Substitutions in an antibody Fv against a DivIVA domain-containing protein

The surface this antibody Fv covers is the end of a helix and the loop that follows it in a DivIVA domain-containing protein from Actinomadura. Hydrophobic side chains lie there among glutamates and exposed backbone.

Target sequence: MISQRLGPERVARLRAFESGSPPPFRIKMRGYDRLQVENYLRGIAELVGAENPVLEPAAFDIVIRGYDIKQVDAFLAPLRLPRN

Starting Fv: VH: QVQLVESGGGVVRPGRSLRLSCAASGFTFRVYSMNWVRQAPGKGLEWVAYIKSDGSKKYYRDSVKGRFTISRDDSKNTLYLQMNSLRTEDTAVYYCARSGLILRLGRVRDYGMDVWGLGTTVTVSS VL: DIVMTQSPLSLSVTPGEPASISCRSSQSLVDSDGYSELDWYLQKPGHSPQLLIYLASRRASGVPDRFSGSGSGTEYTLKISRVEAEDVGVYYCMQSLQYPLTFGQGTKLEIK

This is the structural model for those sequences.
Amino acid sequence: MISQRLGPERVARLRAFESGSPPPFRIKMRGYDRLQVENYLRGIAELVGAENPVLEPAAFDIVIRGYDIKQVDAFLAPLRLPRN
Amino acid sequence: QVQLVESGGGVVRPGRSLRLSCAASGFTFRVYSMNWVRQAPGKGLEWVAYIKSDGSKKYYRDSVKGRFTISRDDSKNTLYLQMNSLRTEDTAVYYCARSGLILRLGRVRDYGMDVWGLGTTVTVSS
Amino acid sequence: DIVMTQSPLSLSVTPGEPASISCRSSQSLVDSDGYSELDWYLQKPGHSPQLLIYLASRRASGVPDRFSGSGSGTEYTLKISRVEAEDVGVYYCMQSLQYPLTFGQGTKLEIK
Repeated sequence: MISQRLGPERVARLRAFESGSPPPFRIKMRGYDRLQVENYLRGIAELVGAENPVLEPAAFDIVIRGYDIKQVDAFLAPLRLPRN
Repeated sequence: QVQLVESGGGVVRPGRSLRLSCAASGFTFRVYSMNWVRQAPGKGLEWVAYIKSDGSKKYYRDSVKGRFTISRDDSKNTLYLQMNSLRTEDTAVYYCARSGLILRLGRVRDYGMDVWGLGTTVTVSS
Repeated sequence: DIVMTQSPLSLSVTPGEPASISCRSSQSLVDSDGYSELDWYLQKPGHSPQLLIYLASRRASGVPDRFSGSGSGTEYTLKISRVEAEDVGVYYCMQSLQYPLTFGQGTKLEIK
């Protein structure tokens, strides 16, 4: 279960994001493309109840004014998602 | 344990109706799209019908359109196949099958039928 | 409808030897994202089908690495590097590009 791998705190943050809260990541001069990160988070949130879904490696572009790479990677670390 | 168990098969004459059920357990049924697949005696697999997880899309093979209806009741974790106007060529073992879920290019998609039931036998004969 | 054609329809293999099964589609199975929408299933005698390979080349959970899939476009291959007694059954390819979903005729694999 995705929810067991993430833990209740990360699941709660995903649900807050679905309800309109901004993701808990700082914006940096160089960071991950925000739309790509947000789409990935919406996908993960949809899969929280799924039994052993397949998760393709996340591939986020580095752009100007993107999400803090370290914060995104730390948030996703329990899913062991590789980066490009 | 992830499990699908079909029921409702039987022996009927042509023109009659049957309703198949597929009871799901061990997973969150409402997030998965579902399929019916059949296998006539001594023959290969034949896809019959699909229903999307939210019920918004249903697809059928041409030979059953207008006669068969796929449906789901998420409160009972159950998939259904209503089979009307049965014909001898509908004689088969009927399997329910779950479409797997994949996060691909930032979007959730179906992949392969990753969990199958044991099947229920429908025999249509005069 | 996309027609799926398997060859051979029957295969007899000595344990420990490789096996290869081909599947051809009447049109390309490559979707708009570049993925080949082709599955392989095994139905062991007396059992329900089980998924072996999805997206042409990806192994389903719990499938031994002696099973591999390859191909693109209209031609696809399932290979078993070293056949074991438990691999006996009927193998089906299936396209998932468009409805109706369609299976190949099946390839029966037996042990010599």

All structures and binding effects here are computed, and none has been tested by experiment. Numbering runs sequentially along each chain, without an antibody numbering scheme.

At the start, the third heavy-chain binding loop, CDR-H3, makes most of the contacts. Heavy-chain L101 and L103 pair their backbones with the target loop, while their side chains and heavy-chain V108 rest on the helix. CDR-H1 meets target G49, A50 and E51. Salt bridges join heavy-chain R98 to target E51 and light-chain R58 to target E56. Each design is built from and compared with the incumbent, the best design so far.

Problem 1. Suppose light-chain E37Y is introduced. What happens to predicted binding?

Solution. It decreases, so the starting Fv remains the incumbent. Neither glutamate nor tyrosine at this CDR-L1 position holds a steady contact with the target. Light-chain Y54 gains packing against target V54, but the contacts do not explain the loss.

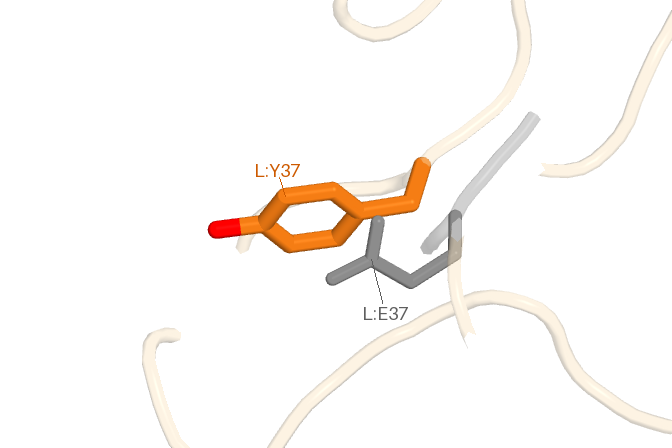
Light-chain E37Y, with no target residue near enough to draw; close-ups show old side chains in gray, new ones in orange and target residues in blue. Only one of the repeated predictions is pictured each time, with dashes for its possible hydrogen bonds; a bond that most other predictions lack is treated as absent in the text.

Problem 2. Is the light-chain Y54F variant predicted to be a poorer binder than the incumbent?

Solution. No, a roughly equivalent one, and the incumbent stays. The framework tyrosine only grazes target V54, whereas phenylalanine packs against it. Both the hydroxyl and the closer packing seem to matter little.

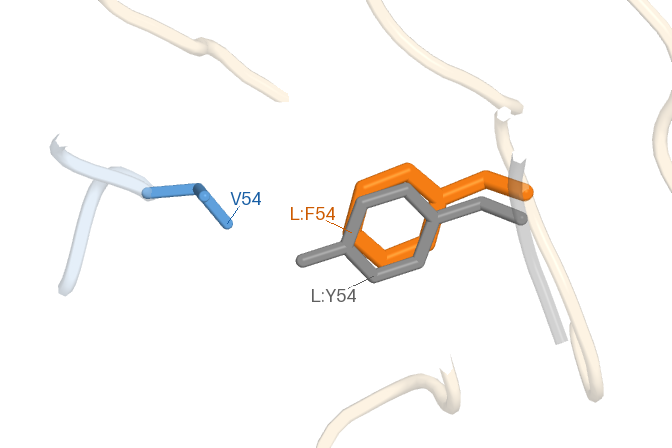
Light-chain Y54F beside target V54.

Problem 3. If the incumbent acquires heavy-chain V108L and light-chain R58N, which way is binding expected to move?

Solution. Sharply downward, and both are discarded. Heavy-chain V108 sits against target G43, E46 and L47, and light-chain R58 in CDR-L2 pairs with target E56. The variant cannot be placed reliably on the target. Leucine may crowd the helix, and neutral asparagine cannot form a salt bridge, but their effects are not separated.

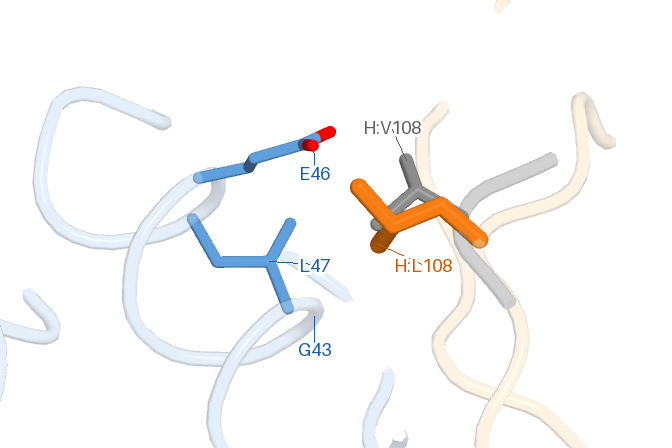
Heavy-chain V108L with target G43, E46 and L47.

Problem 4. Does heavy-chain D114A leave predicted affinity intact?

Solution. Yes, essentially intact, though the substitution is not kept. Neither aspartate nor alanine at this CDR-H3 position touches the target steadily, which may be why removing the charge changes so little.

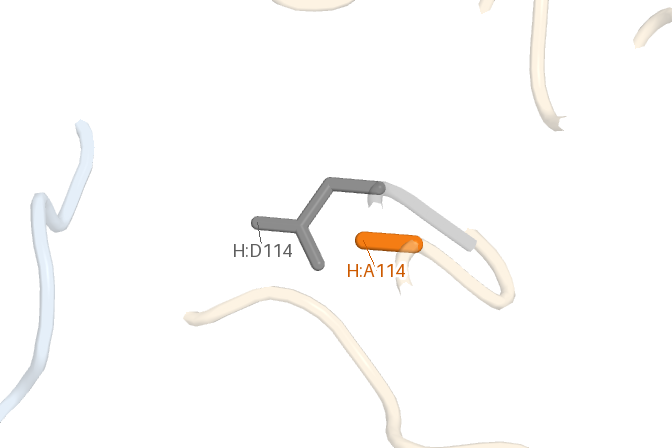
Heavy-chain D114A, with no target residue close enough to show.

Problem 5. Does heavy-chain I102T/L103I with light-chain Y54H make the Fv a weaker predicted binder?

Solution. Yes, much weaker, so the incumbent stands. Heavy-chain I102 lies against target V54 and E56, and heavy-chain L103 nestles among target Y40, G43, I44 and L55. No dependable complex emerges for the variant. Polar threonine and isoleucine's branch near the backbone could each spoil this fit, while the histidine's part is unknown.

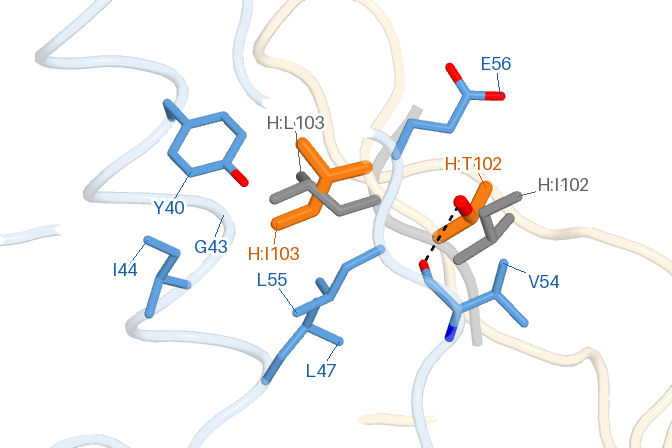
Heavy-chain I102T/L103I with target Y40, G43, I44, L47 and V54 to E56.

Problem 6. Is modeled binding diminished in the variant with heavy-chain T28Y/L103S and light-chain Y54W?

Solution. Yes, greatly, and the design is dropped. Heavy-chain T28 in CDR-H1 hydrogen-bonds to the backbone of target G49, but the variant's contacts are too uncertain to read. Small, polar serine probably cannot fill the hydrophobic site of heavy-chain L103, although the two larger aromatics may also contribute.

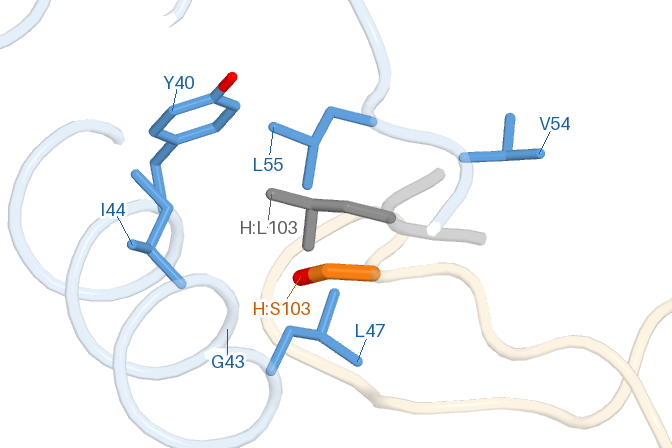
Heavy-chain L103S among target Y40, G43, I44, L47, V54 and L55.

Problem 7. Suppose heavy-chain F27V/L101M/V108H is introduced. What happens to predicted binding?

Solution. It decreases steeply, leaving the incumbent in place. Heavy-chain F27 touches target E51, while heavy-chain L101 and V108 share target L47. The variant has no trustworthy placement. Flexible methionine and bulkier, polar histidine may disturb the shared patch, and valine may fall short of the glutamate.

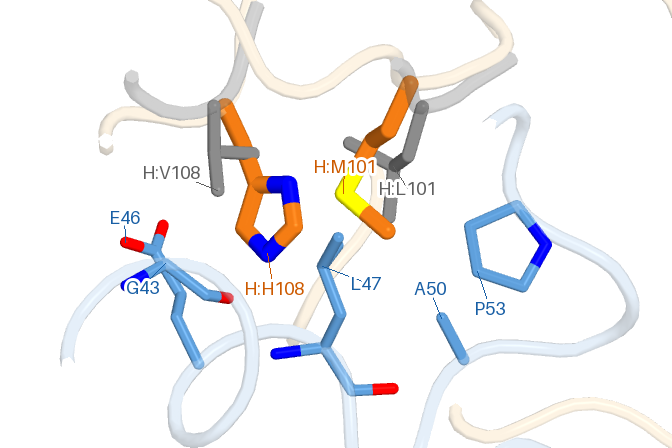
Heavy-chain L101M/V108H, overlaid on the incumbent's pose, with target G43, E46, L47, A50 and P53.

Problem 8. Is the variant with heavy-chain V108I/Y111H and light-chain Y54R predicted to be a poorer binder than the incumbent?

Solution. Yes, far poorer, and it is set aside. Heavy-chain Y111 leans on target V54, which light-chain Y54 also brushes. The new geometry is unresolved. Histidine and arginine may suit that neighborhood poorly in combination, or isoleucine's extra carbon may crowd the target helix.

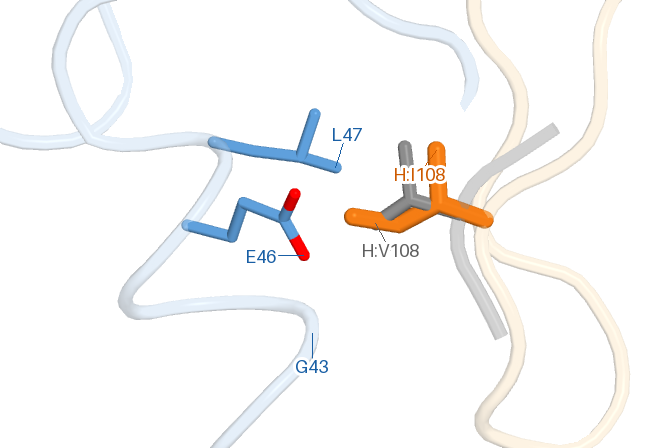
Heavy-chain V108I facing target G43, E46 and L47.

Problem 9. If the incumbent acquires heavy-chain R98Y/L101F/I102W, which way is binding expected to move?

Solution. Far downward, so nothing carries forward. The original residues supply the salt bridge to target E51 and packing against target L47, V54 and E56. With three aromatics in their place, no reliable binding mode appears. Lost charge and added bulk along the paired backbone are both plausible causes.

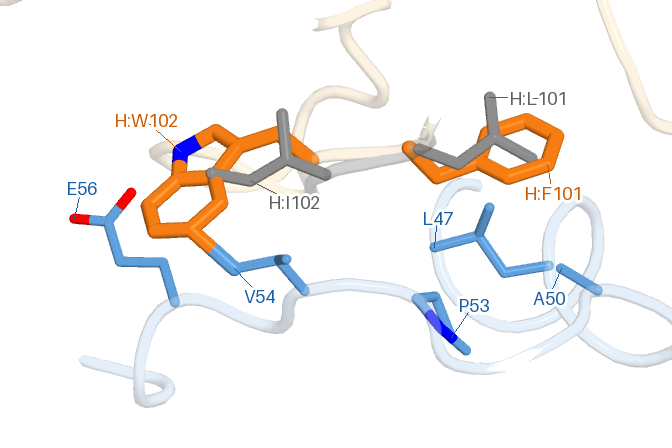
Heavy-chain L101F/I102W near target L47, A50, P53, V54 and E56.

Problem 10. Does heavy-chain R109Y with light-chain R58K leave predicted affinity intact?

Solution. Yes, it is about the same, and the incumbent is retained. Heavy-chain position 109 has no lasting target contact with either side chain. Light-chain K58 only just reaches target E56, where arginine forms a salt bridge. That bridge therefore seems dispensable here, unless the tyrosine compensates indirectly.

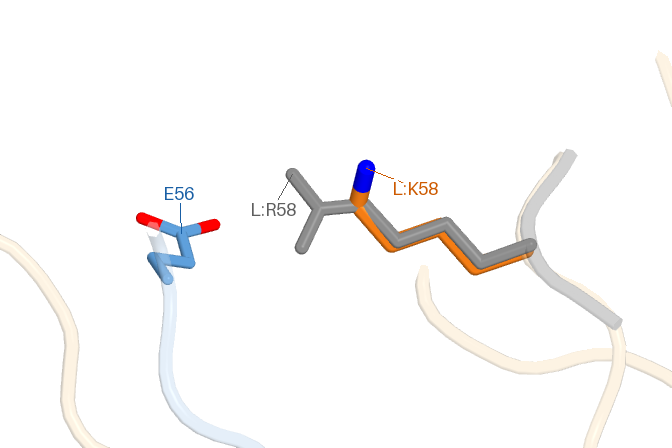
Light-chain R58K beside target E56.

Problem 11. Does heavy-chain L101I/I102V with light-chain Y35F make the Fv a weaker predicted binder?

Solution. Yes, far weaker, and the incumbent holds. The two heavy-chain residues originally cover target L47, V54 and E56, and light-chain Y35 in CDR-L1 hydrogen-bonds to that same glutamate. The variant cannot be positioned with confidence. Phenylalanine lacks the bonding hydroxyl and the reshaped aliphatic side chains may fit less snugly, so individually conservative changes may add up.

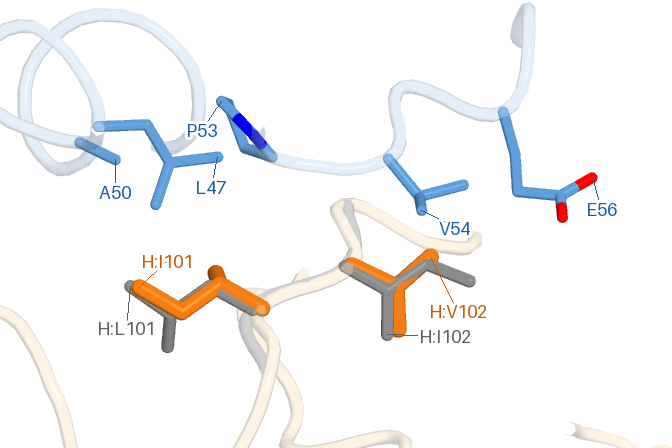
Heavy-chain L101I/I102V with target L47, A50, P53, V54 and E56.

Problem 12. Is modeled binding diminished in the heavy-chain R98Y/L101I/Y111F variant?

Solution. Yes, diminished, and the design is not adopted. Heavy-chain I101 preserves the packing against target L47 and the backbone bond to target V54, and heavy-chain F111 still meets that valine. Heavy-chain Y98, however, offers no steady contact in place of the salt bridge to target E51. That loss is the likeliest cause, though it is not tested alone.

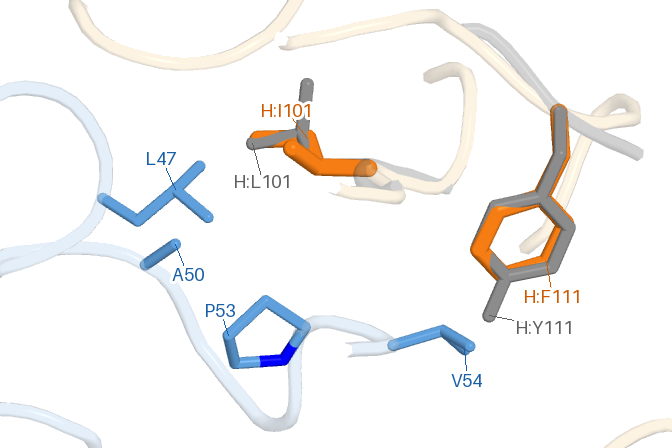
Heavy-chain L101I/Y111F with target L47, A50, P53 and V54.

Problem 13. Suppose heavy-chain V31K and light-chain Y99F are introduced. What happens to predicted binding?

Solution. It increases, and this design becomes the incumbent. In CDR-H1, heavy-chain V31 packs only against target A50. Lysine keeps that contact, adds target G49 and hydrogen-bonds to the backbone of target E46. Its long, positively charged side chain plausibly suits the carbonyls exposed at a helix end. Light-chain position 99 in CDR-L3 has no steady target contact before or after, but an indirect contribution remains possible. Elsewhere, light-chain Y54 gains packing with target V54, and heavy-chain Y32 loses it with target A50.

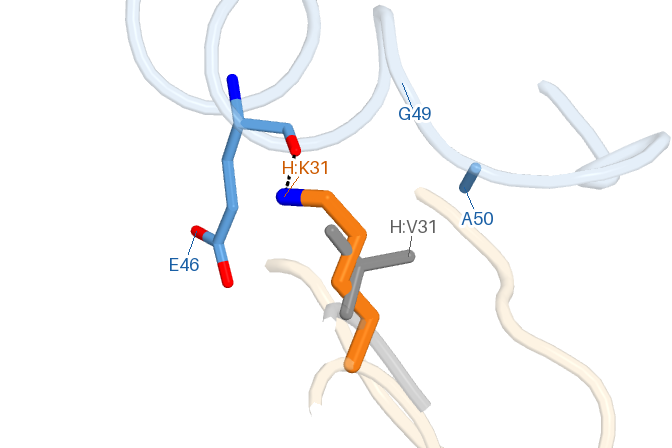
Heavy-chain V31K with target E46, G49 and A50.

Problem 14. Is the variant with heavy-chain G26Y/T28L and light-chain A60D predicted to be a poorer binder than the incumbent?

Solution. No, a better one, and all three substitutions carry forward. Heavy-chain L28 trades threonine's hydrogen bond to the backbone of target G49 for packing against that glycine. Heavy-chain Y26 loses a faint contact with target E51, while light-chain D60 in CDR-L2 gains one with target R83. Leucine covering the exposed glycine, or weak attraction between aspartate and arginine, could help, but no single substitution can be credited.

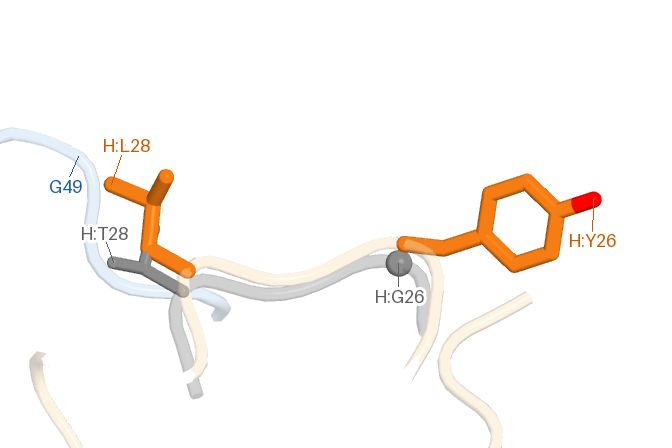
Heavy-chain G26Y/T28L near target G49.

Problem 15. If the incumbent acquires heavy-chain Y111R, which way is binding expected to move?

Solution. Upward, making this the new incumbent. Arginine retains tyrosine's packing against target V54 and adds a hydrogen bond to the backbone of target N52. Heavy-chain Y32 also regains its packing with target A50. The gain belongs to this one substitution, probably because arginine combines a nonpolar stem with a tip that donates hydrogen bonds.

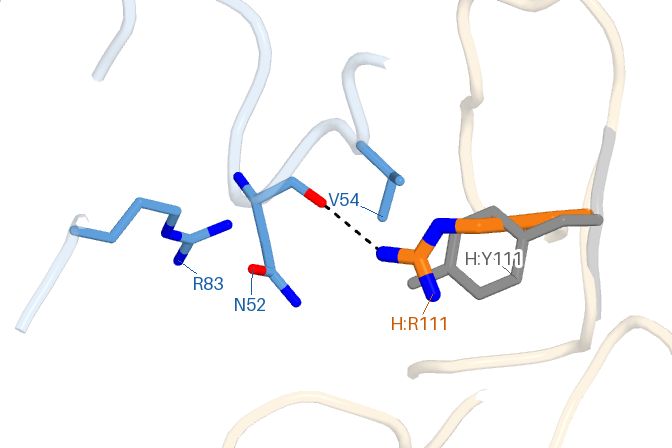
Heavy-chain Y111R with target N52, V54 and R83.

Problem 16. Does heavy-chain R98N/V108H with light-chain S61N leave predicted affinity intact?

Solution. No, it drops severely, and the incumbent is unchanged. Heavy-chain R98 pairs with target E51 and heavy-chain V108 fits against the helix, whereas light-chain S61 merely skims target N52. The variant yields no convincing complex. The heavy-chain substitutions are the stronger suspects, since they alter firmer contacts.

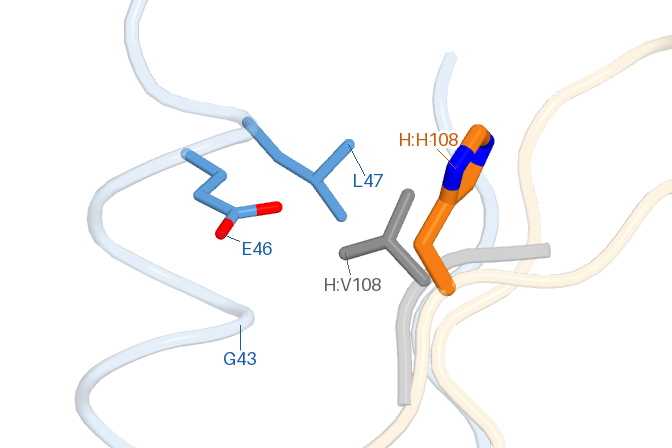
Heavy-chain V108H beside target G43, E46 and L47.

Problem 17. Does heavy-chain R104F/R111Y make the Fv a weaker predicted binder?

Solution. Yes, much weaker, and neither substitution is kept. Heavy-chain Y111 still touches target V54 but lacks the bond to target N52. Heavy-chain F104 packs against target E56 as arginine does, without the complementary charge. Light-chain Y35 loses its hydrogen bond and packing with that glutamate, and light-chain R58 loses its packing there too. New contacts, from heavy-chain F27 to target E51 and from the heavy-chain L105 backbone to target E56, evidently do not compensate. Undoing the earlier gain probably explains part of the drop, and the disturbance around target E56 may add to it.

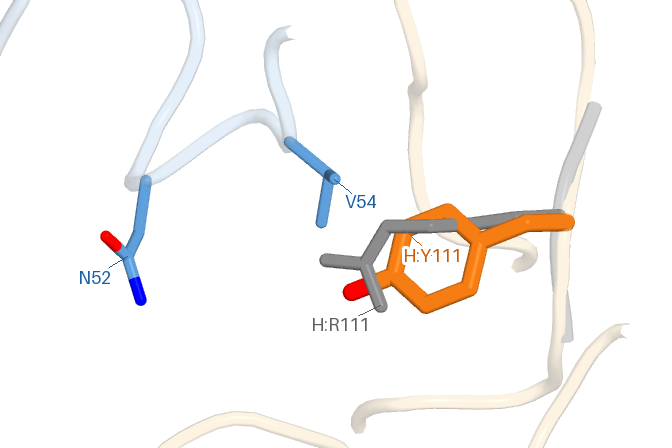
Heavy-chain R111Y with target N52 and V54.

Problem 18. Is modeled binding diminished in the heavy-chain F27R/L103Y/R111V variant?

Solution. Yes, heavily, so the incumbent stays. Heavy-chain F27 has only a glancing contact with target E51 in the incumbent, and the variant's placement is uncertain. Tyrosine may be too large for the site of heavy-chain L103, and valine's side chain cannot reproduce arginine's bond to target N52.

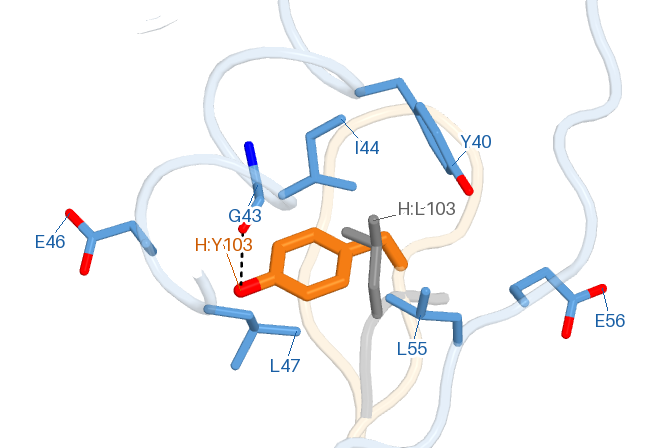
Heavy-chain L103Y among target Y40, G43, I44, E46, L47, L55 and E56.

The best design overall is that of Problem 15, which is predicted to bind far better than the start and has a confidently modeled interface. It carries heavy-chain G26Y/T28L/V31K/Y111R and light-chain A60D/Y99F.

Final Fv: VH: QVQLVESGGGVVRPGRSLRLSCAASYFLFRKYSMNWVRQAPGKGLEWVAYIKSDGSKKYYRDSVKGRFTISRDDSKNTLYLQMNSLRTEDTAVYYCARSGLILRLGRVRDRGMDVWGLGTTVTVSS VL: DIVMTQSPLSLSVTPGEPASISCRSSQSLVDSDGYSELDWYLQKPGHSPQLLIYLASRRDSGVPDRFSGSGSGTEYTLKISRVEAEDVGVYYCMQSLQFPLTFGQGTKLEIK

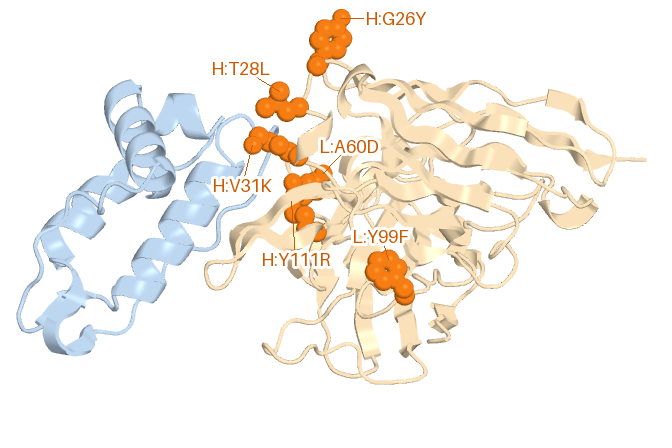
The whole final complex, with the target pale blue, the binder pale orange and side chains that differ from the start as orange spheres.

The predictions favor a CDR-H3 that pairs its backbone with target V54 and E56 and presents aliphatic side chains of the original shapes: heavy-chain L101, I102, L103 and V108. Every design that alters these fares worse, though always with other substitutions present, so their individual tolerances remain uncertain.

Around that core, the predictions favor long hydrogen-bond donors that reach the target backbone, namely heavy-chain R111 and, with less direct support, heavy-chain K31. Heavy-chain L28 over target G49 belongs to a favorable combination. Target E51 appears best matched by the positive charge of heavy-chain R98, and target E56 by heavy-chain R104, the hydroxyl of light-chain Y35 and a basic residue at light-chain position 58. The changes to avoid, by these predictions, are adding aromatic or polar side chains to the aliphatic core, reshaping several close contacts at once, and removing the arginine that pairs with target E51.